Nanobody variants against ribosomal protein bL20

The target is bL20, a protein of the large ribosomal subunit, from Thermosipho africanus. The site is a mostly helical patch near its C-terminus, with hydrophobic side chains lying beside acidic and other polar ones.

Target sequence: MRVKNAVNAKKKRRKILKAVKGYHGALSRRYRLAKQAYIKAKKHAYVGRKLKKRDFRKLWITRINIAARNEGLKYNELIHGLKLAGVAINRKMLSELAVNDPESFKEYVNIAKQAIGK

Starting nanobody (VHH) sequence: QVQLVESGGGMVQPGGSLRLSCAASGFNFDNFSMSWVRRAPGKGPEWVSTIFASSGRTYYADSVKGRFTISRDNAKNTLYLQMNSLKPEDTALYYCARTLPLGRGLFLFLHWGQGTQVTVSS

Backbone model:
């Protein structure tokens, strides 16, 4: 089918052109400089994202623990209870609920309490 | 084994009313939010309403707000949907769903029943 192959080829070509803006051909000095700038920017973004992720996880756990204690449960009890109840939810989502949607967060606390016998 | 059994569907004229029931078993009904979700012919699932376990707070899709009322009886492990002022657009297979809130108006539906058919036509 022509449409499927054409879409794949167009997507690949657009990605290359987007990554190394406007270059294609004989201007190898412009290509080399553009590629070096692109690689350098990509490297810095990657390192920044890694450090940010570790800091956010610690913050997420702190927020979850504070909110859980306000409902009478320790962080470890909440996580253990949700595991026993078969509820899969990540710390980012729980933290967001703890801050922005305490009513939904309380649903998870109650599920965990029941699972651990509180 | 989680089981959800919907009932109370039927054929009604526009403007009519129906009350759907959902009998739940195999889990602690009291501790879980519950939802109604519907699927019209040839369409994907559409969230209708949710009731929270802890607070009893209710939420409705804009299309049914003011006409439908969700409720639960924890002693009977039963979820209800009172549907008033029914329109032809409400014609669908209605499912009862065990629900977890994801925030930002989003819900995760863990288990579904087989559904009960509601048909609104002249």
């Amino acid at each position: 089918m022509r449409v499927k192959n054409a879409v794949n080829a167009k997507k690949k070509r657009r990605k290359i052109l987007k990554a190394v803006k406007g270059y294609h051909g004989a201007l190898s000095r412009r290509y080399r400089l553009a590629k070096q700038a692109y690689i350098k920017a990509k490297k810095h973004a990657y390192v920044g994202r890694k450090l940010k992720k570790r800091d956010f996880r610690k913050l997420w756990i702190t927020r979850i623990n504070i909110a859980a204690r306000n409902e009478g449960l320790k962080y470890n009890e909440l996580i253990h209870g949700l595991k026993l109840a078969g509820v899969a939810i990540n710390r980012k989502m729980l933290s967001e609920l703890a801050v922005n949607d305490p009513e939904s967060f309380k649903e998870y606390v109650n599920i965990a309490k029941q699972a651990i016998g509180k | 084994q989680v089981q959800l059994v919907e009932s109370g569907g039927g054929m009604v004229q526009p403007g009519g009313s129906l009350r759907l029931s959902c009998a739940a078993s195999g889990f602690n009904f009291d501790n879980f939010s519950m939802s109604w979700v519907r699927r019209a012919p040839g369409k994907g699932p559409e969230w209708v309403s949710t009731i929270f376990a802890s607070s009893g707070r209710t939420y409705y899709a804009d299309s049914v707000k003011g006409r439908f009322t969700i409720s639960r009886d924890n002693a009977k492990n039963t979820l209800y949907l009172q549907m008033n002022s029914l329109k032809p657009e409400d014609t669908a297979l209605y499912y009862c769903a065990r629900t977890l809130p994801l925030g930002r108006g989003l819900f995760l539906f863990l288990h579904w029943g087989q559904g009960t058919q509601v048909t609104v036509s002249s």

All structures and effects on binding described here come from computed models of the complex, and none is measured. Residues are numbered sequentially along each chain, not by an antibody scheme. Each candidate mutates the working design, meaning the best binder so far, and is compared with it.

1. Leu106→Arg and Leu110→Asp replace two CDR3 leucines, neither in stable contact with the target. The pair is predicted to strengthen binding slightly, and both mutations enter the working design. The charged replacements also stay off the target, but the pose shifts and binder Leu102 now rests against target Met93. The benefit is probably indirect, perhaps through the shape of the loop, and cannot be assigned to either mutation.

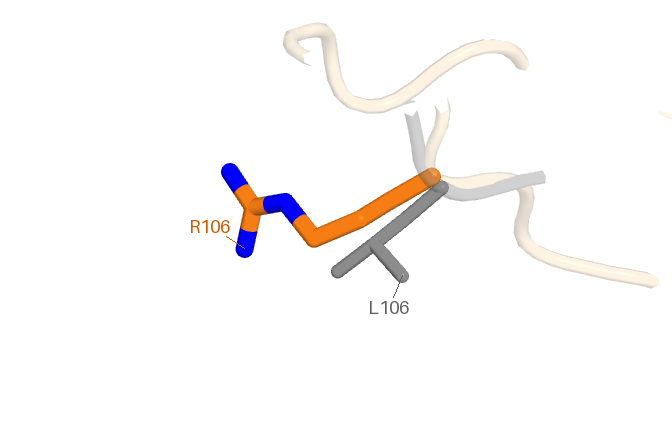
Leu106→Arg, with the old side chain gray and the new one orange; target residues, blue in close-ups, are too distant to be drawn here. Each close-up shows one of several predicted models, with close polar atoms joined by dashes; the text follows the consensus of the predictions, so the two can differ.

2. Asn31→Tyr in CDR1 comes with Gly103→Gln in CDR3. Asn31 lies against target Ile111 and Gln114, while Gly103 only grazes target Leu97, Asp101 and Ser104. By the model, this candidate is far less likely to bind, and it is set aside. No reliable pose emerges. Both mutations add bulk near the target, so crowding at either position is plausible.

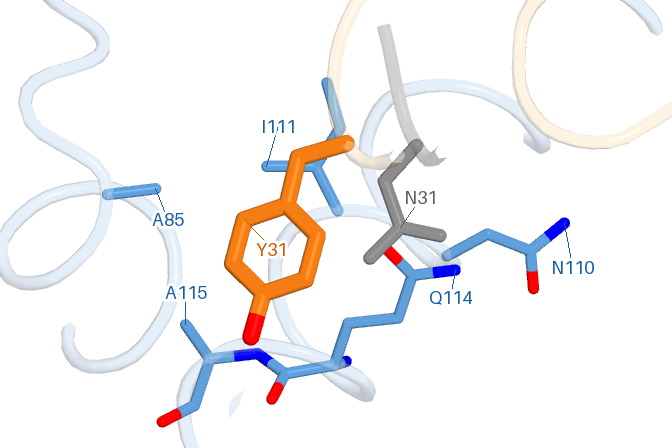
Asn31→Tyr, shown with target Ala85, Asn110, Ile111, Gln114 and Ala115.

3. Phe32→Tyr and Pro101→Trp alter CDR1 and CDR3. Phe32 contacts target Val87 and Ile111; Pro101 fits against target Ser104, Glu107 and Tyr108, with a backbone hydrogen bond to that tyrosine. Predicted binding weakens greatly, and the working design stays as it is. The nanobody cannot be placed with confidence. A hydroxyl may be unwelcome on the hydrophobic patch, or tryptophan may fit poorly in the proline's seat, but the effects are not separated.

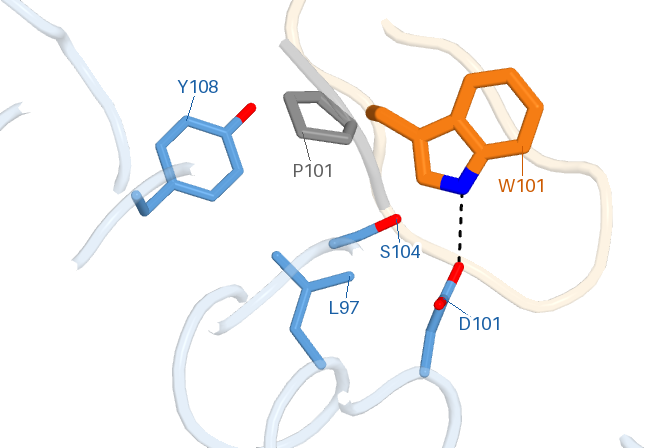
Pro101→Trp near target Leu97, Asp101, Ser104 and Tyr108, with the old binder laid onto the new pose.

4. Ala53→His changes a CDR2 residue whose backbone hydrogen-bonds to target Glu107. The mutation is predicted to weaken binding sharply and is dropped. There is no dependable pose to inspect. With the main chain so close to the target, there is probably room for a methyl group but not for an imidazole ring.

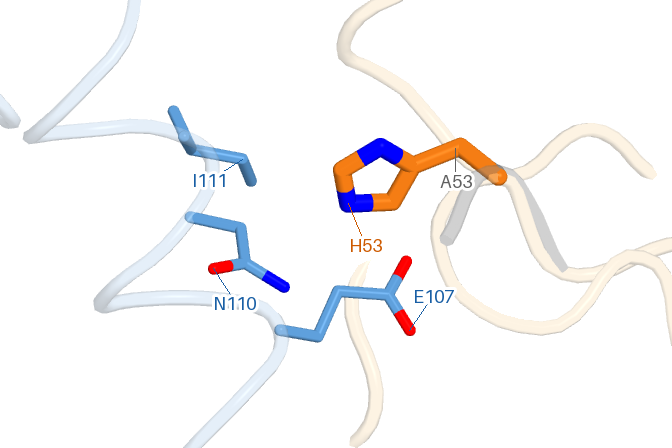
Ala53→His near target Glu107, Asn110 and Ile111, with the old binder superimposed on the new pose.

5. Asn31→Gln lengthens the CDR1 side chain on target Ile111 and Gln114, and Leu100→Val shortens the CDR3 side chain on target Val87 and Tyr108. The model makes this candidate much less likely to bind, so neither is kept. Its binding geometry is unresolved. Valine may fall short of the hydrophobic surface that leucine reaches, though the longer amide could also be responsible.

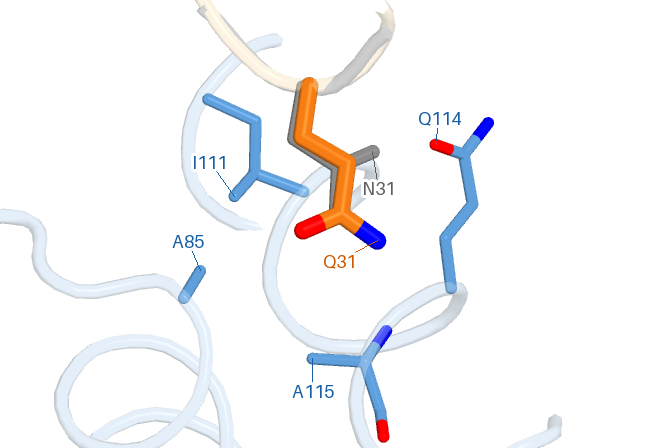
Asn31→Gln beside target Ala85, Ile111, Gln114 and Ala115, with the old binder overlaid on the new pose.

6. Gly103→Arg adds a long, positive side chain where CDR3 brushes target Leu97, Asp101 and Ser104. Binding is predicted to weaken, and glycine stays. Arg103 forms a salt bridge with target Glu96, and binder Asn31 and Ser54 gain contact with target Asn110 and Glu107, respectively. In CDR2, however, Phe52 and Arg57 lose their packing and salt bridge with target Glu103, and Ala53 loses its backbone bond to target Glu107. The new charge pair seems not to repay those losses.

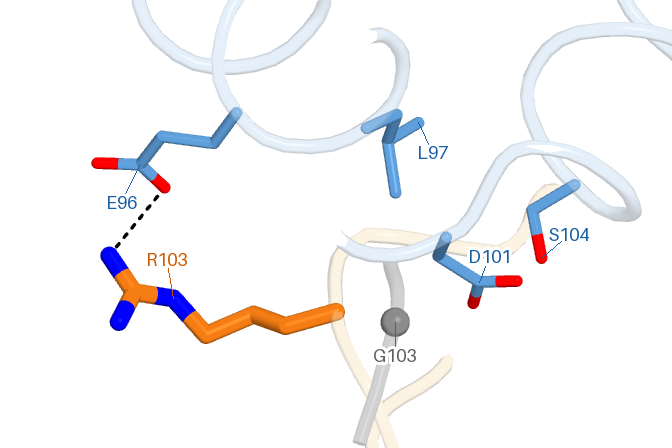
Gly103→Arg, shown with target Glu96, Leu97, Asp101 and Ser104.

7. Ser54→Asn in CDR2 is paired with Arg104→Lys in CDR3. Ser54 hydrogen-bonds to target Glu107 through both backbone and side chain, and Arg104 forms a salt bridge with target Glu96. The candidate is probably less likely to bind, by the model, and is not carried forward. Asn54 keeps the backbone bond, touches target Lys106 and hydrogen-bonds to target Asn110, whereas Lys104 merely skims target Asp101. Binder Asn28 and Leu102 lose their packing against target Gln114 and Met93, respectively. The missing salt bridge may be the cost, but neither mutation is isolated.

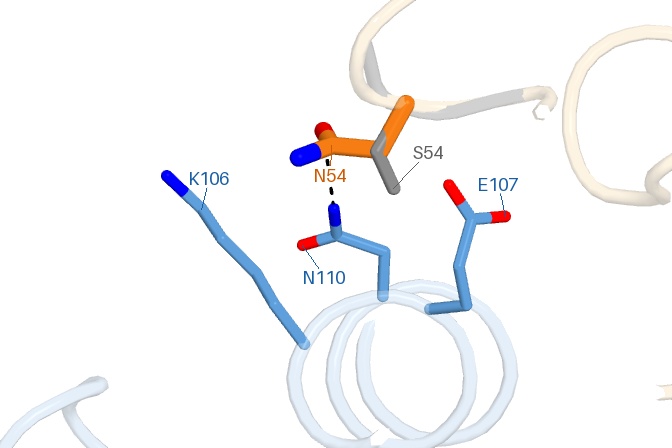
Ser54→Asn, shown with target Lys106, Glu107 and Asn110.

8. Arg98→Phe and Pro101→Ser both fall in CDR3. Arg98 has only marginal contact with target Ala85 and Gly86, while Pro101 sits against target Ser104, Glu107 and Tyr108. A large loss of binding is predicted, and both are discarded. The model settles on no convincing pose. Losing the proline ring could loosen the loop, and replacing the arginine could disturb its base.

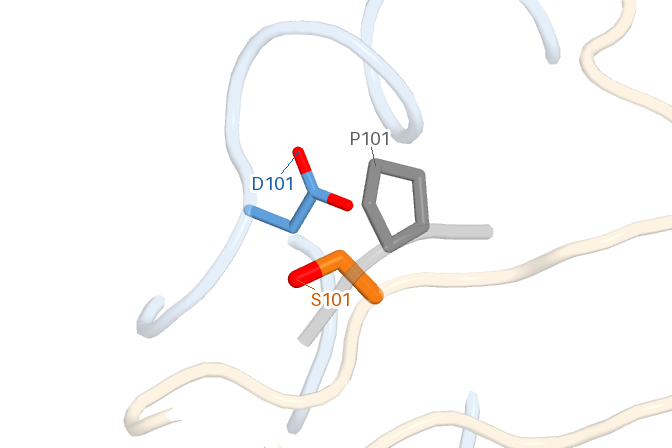
Pro101→Ser near target Asp101, with the old binder laid onto the new pose.

9. Phe52→Ser removes a CDR2 ring lying on target Glu103 and Glu107, and Pro101→Trp enlarges the residue on target Ser104, Glu107 and Tyr108. In the model, the pair probably weakens binding, and the working design is unchanged. The pose shifts: Trp101 keeps the backbone bond to target Tyr108, hydrogen-bonds to target Glu107 and contacts target Lys11 and Ser104. Ser52 hardly reaches target Glu107, which loses its bonds from binder Ala53 and Ser54 but gains one from the backbone of binder Ser33. Framework Pro45 meets target Lys18, with the like charge of binder Arg39 close by. Tryptophan appears to be accommodated here at the expense of the CDR2 hydrogen bonds.

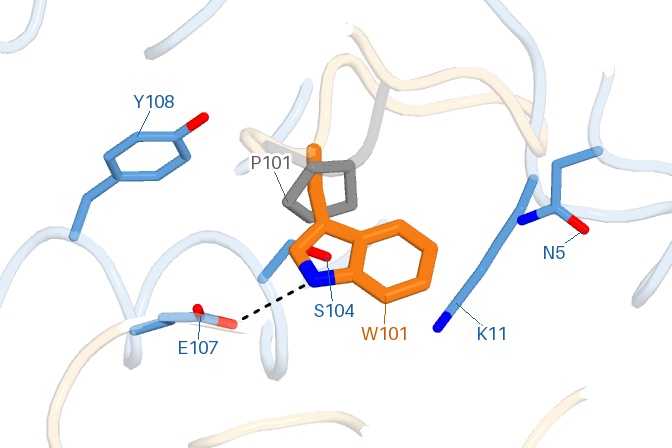
Pro101→Trp among target Asn5, Lys11, Ser104, Glu107 and Tyr108, with the old binder superimposed on the new pose.

10. Gly103→Asp puts a carboxylate at the CDR3 position that lightly touches target Leu97, Asp101 and Ser104. The result is far less likely to bind, by the model, and is dropped. No trustworthy pose is found. Repulsion from target Glu96 and Asp101 may contribute, but since arginine also fares worse, glycine's small size or backbone freedom probably matters too.

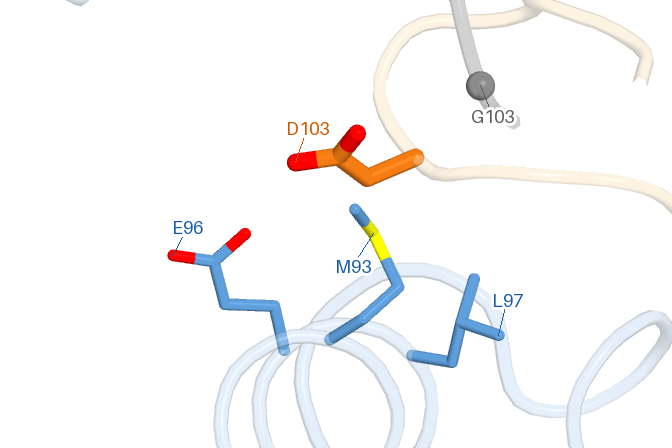
Gly103→Asp near target Met93, Glu96 and Leu97, with the old binder overlaid on the new pose.

11. Ser54→Val replaces the CDR2 serine whose hydroxyl and backbone both bond to target Glu107. This is predicted to strengthen binding, and Val54 joins the working design. The backbone bond survives, the valine nestles against target Glu107 and Asn110, and binder Ser55 adds a backbone bond to the same glutamate. Compact packing and the extra main-chain bond seem to outweigh the lost hydroxyl.

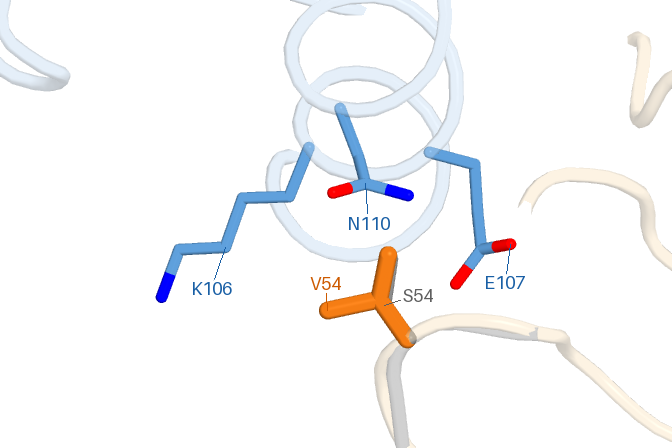
Ser54→Val, shown with target Lys106, Glu107 and Asn110.

12. Asn31→Leu changes the CDR1 residue now resting on target Gln114, and Leu100→Ile reshapes the CDR3 contact with target Val87 and Tyr108. Modelled binding is much weaker, so neither is retained. The pose is too uncertain to give contacts. Both candidates with a β-branched residue at binder position 100 fare badly, which suggests that leucine's shape matters, although both also mutate position 31.

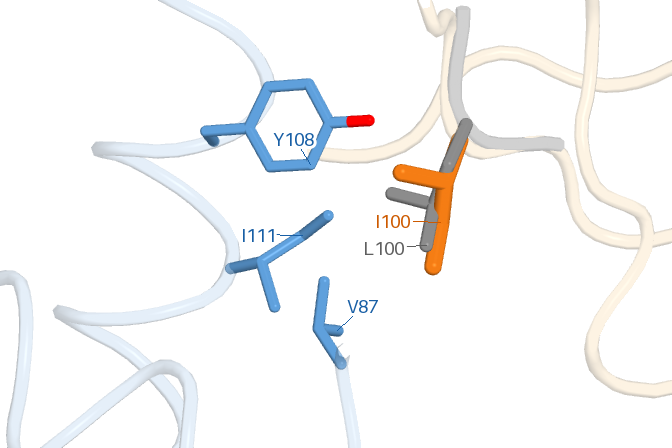
Leu100→Ile beside target Val87, Tyr108 and Ile111, with the old binder laid onto the new pose.

13. Val54→His brings a ring to the CDR2 position that lies against target Glu107 and Asn110. By the model, the candidate is less likely to bind, and valine remains. His54 keeps both that packing and the backbone bond, and binder Asp30 and Asn31 gain hydrogen bonds to target Gln114 and the backbone of target Ile111, respectively. The cost may lie elsewhere: binder Ser33 loses its bond to target Glu107, binder Phe32 leaves target Ile111, and binder Ser55 stops packing against target Glu103.

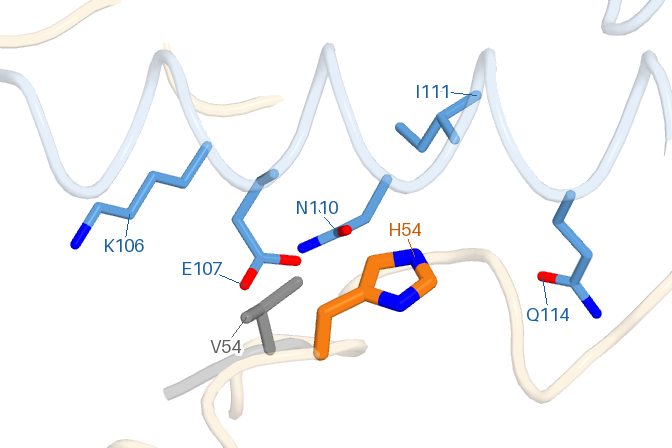
Val54→His, shown with target Lys106, Glu107, Asn110, Ile111 and Gln114.

14. Arg57→Lys exchanges the CDR2 residue that lies along target Glu103 and forms a salt bridge with it. Predicted binding is essentially unchanged, and the working design keeps arginine. Lys57 preserves the salt bridge, suggesting that positive charge is the main requirement here. Binder Ser55 and Phe32 lose contact with target Glu103 and Val87, respectively, while framework Arg39 and Pro45 meet the target's N-terminus.

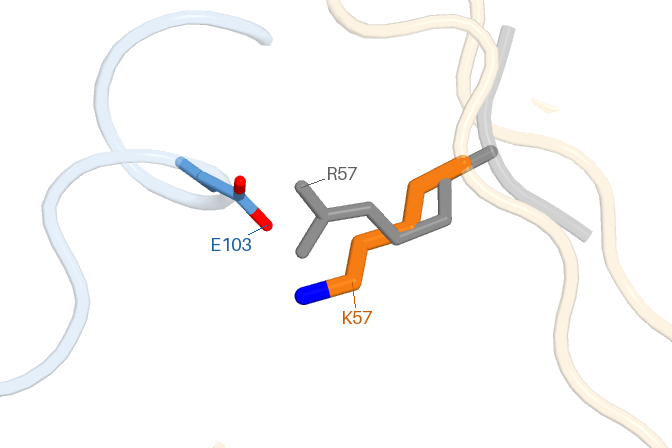
Arg57→Lys, shown with target Glu103.

15. Asn31→Val puts a small hydrophobic residue in place of the CDR1 amide touching target Gln114. The candidate is more likely to bind, by the model, and becomes the working design. Val31 contacts target Ile111 as well as Gln114, although binder Leu102 leaves target Met93. A compact, nonpolar side chain probably suits the isoleucine's surface better than an amide does.

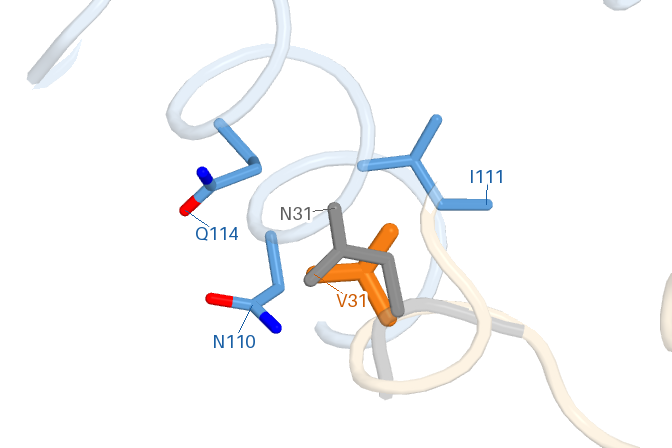
Asn31→Val, shown with target Asn110, Ile111 and Gln114.

16. Pro101→Ser, now on its own, removes the CDR3 ring seated against target Ser104, Glu107 and Tyr108. It is predicted to weaken binding severely, and proline is retained. The complex has no well-defined pose. This mutation alone could therefore account for the outcome of candidate 8, likely because serine offers neither proline's nonpolar surface nor its restraint on the backbone.

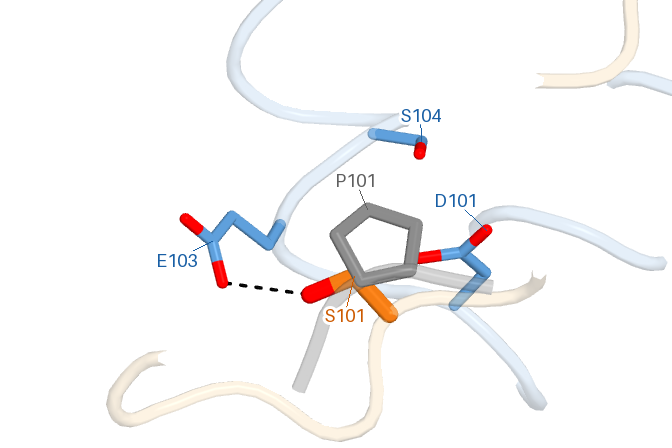
Pro101→Ser near target Asp101, Glu103 and Ser104, with the old binder superimposed on the new pose.

17. Ser55→Gln lengthens a CDR2 residue that touches and hydrogen-bonds to target Glu103 while its backbone bonds to target Glu107. The model predicts weaker binding, so serine stays. Gln55 has only a glancing contact with target Glu103. Binder Phe52 lifts off both glutamates and binder Val54 off target Asn110, though binder Leu102 regains target Met93. A short side chain seems to let this turn sit close to the helix.

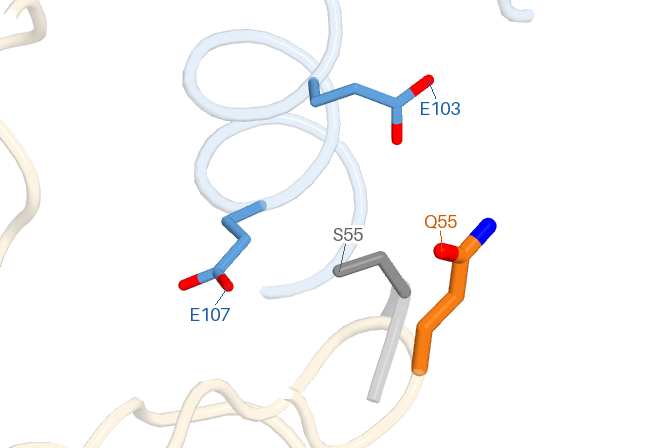
Ser55→Gln, shown with target Glu103 and Glu107.

18. Ser33→Lys in CDR1 accompanies Ser55→Tyr in CDR2. Ser33 hydrogen-bonds to target Glu107, and Ser55 engages both target Glu103 and Glu107. This candidate is slightly less likely to bind, by the model, and is not kept. Lys33 lies against target Glu107 and forms a salt bridge, while Tyr55 makes no lasting contact. In the shifted pose, binder Phe52 and Ala53 lose their contacts with the glutamates, binder Trp47 meets target Val3 and Lys4, and binder Thr50 also touches that valine. The new contacts may partly offset the losses in CDR2.

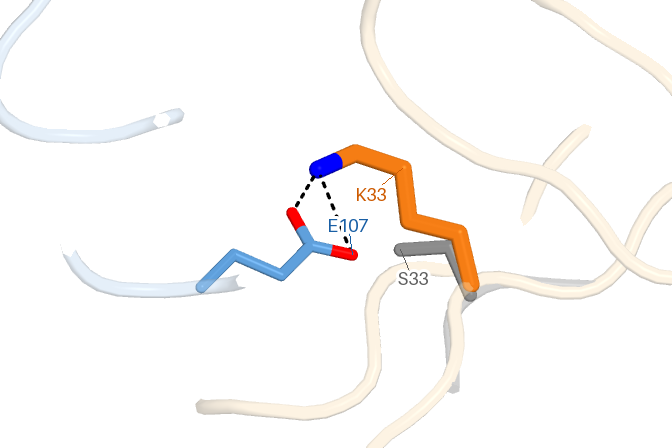
Ser33→Lys beside target Glu107, with the old binder overlaid on the new pose.

19. Phe52→Arg and Val54→Asn both alter CDR2. Phe52 lies on target Glu103 and Glu107; Val54 contacts target Glu107 and Asn110, with a backbone bond to the former. Together they are predicted to strengthen binding, and both are adopted. Arg52 still lies along target Glu103, and adds a hydrogen bond to target Ser104 and a salt bridge with target Glu107. Asn54 hydrogen-bonds to target Asn110. Target Glu107 loses its backbone bonds from binder positions 53 to 55, but gains one from binder Ser33 and packing from binder Ala53. Arginine plausibly suits this acidic surface better than phenylalanine, though the gain belongs to the pair.

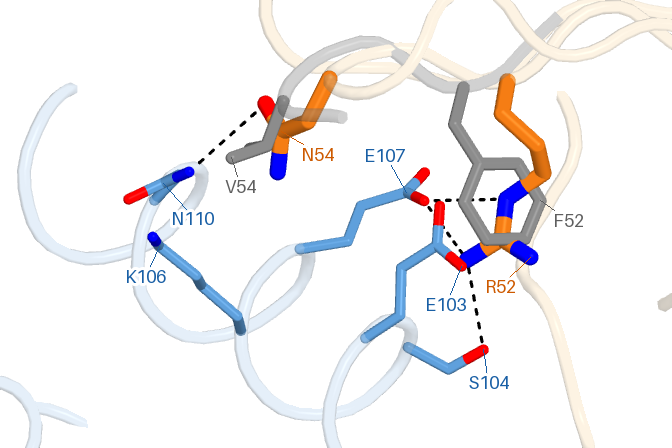
Phe52→Arg and Val54→Asn, shown with target Glu103, Ser104, Lys106, Glu107 and Asn110.

Candidate 19 is the best of the series. Relative to the start it carries Asn31→Val, Phe52→Arg, Ser54→Asn, Leu106→Arg and Leu110→Asp. By the model it is far more likely to bind than the starting design, and its interface is predicted with confidence.

Final sequence: QVQLVESGGGMVQPGGSLRLSCAASGFNFDVFSMSWVRRAPGKGPEWVSTIRANSGRTYYADSVKGRFTISRDNAKNTLYLQMNSLKPEDTALYYCARTLPLGRGRFLFDHWGQGTQVTVSS

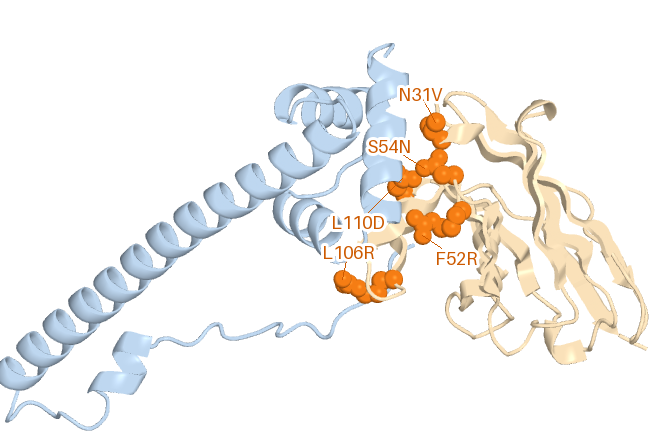
The whole final complex, with the target pale blue, the binder pale orange and the side chains that differ from the start as orange spheres.

On the acidic side of the site, the predictions favor a binder that surrounds target Glu103 and Glu107 with positive charge and hydrogen-bond donors. Binder Arg52 and Arg57 supply the charge, with lysine serving about equally at 57, and binder Ser33 and Ser55 supply short donors. Binder position 54 does well when it engages target Asn110, either as valine or as asparagine alongside Arg52.

On the hydrophobic side, formed by target Val87, Tyr108 and Ile111, they favor closely fitting nonpolar residues: binder Val31, Phe32, Leu100 and Pro101. The single mutations argue against histidine at binder position 53 or 54, glutamine at 55, serine at 101, and arginine or aspartate in place of Gly103. Tyrosine at 32, β-branching at 100 and larger residues at 31 are also suspect, though seen only in pairs. Overall, the predictions favor a new salt bridge only when CDR2 keeps its hold on the target's Glu103 and Glu107.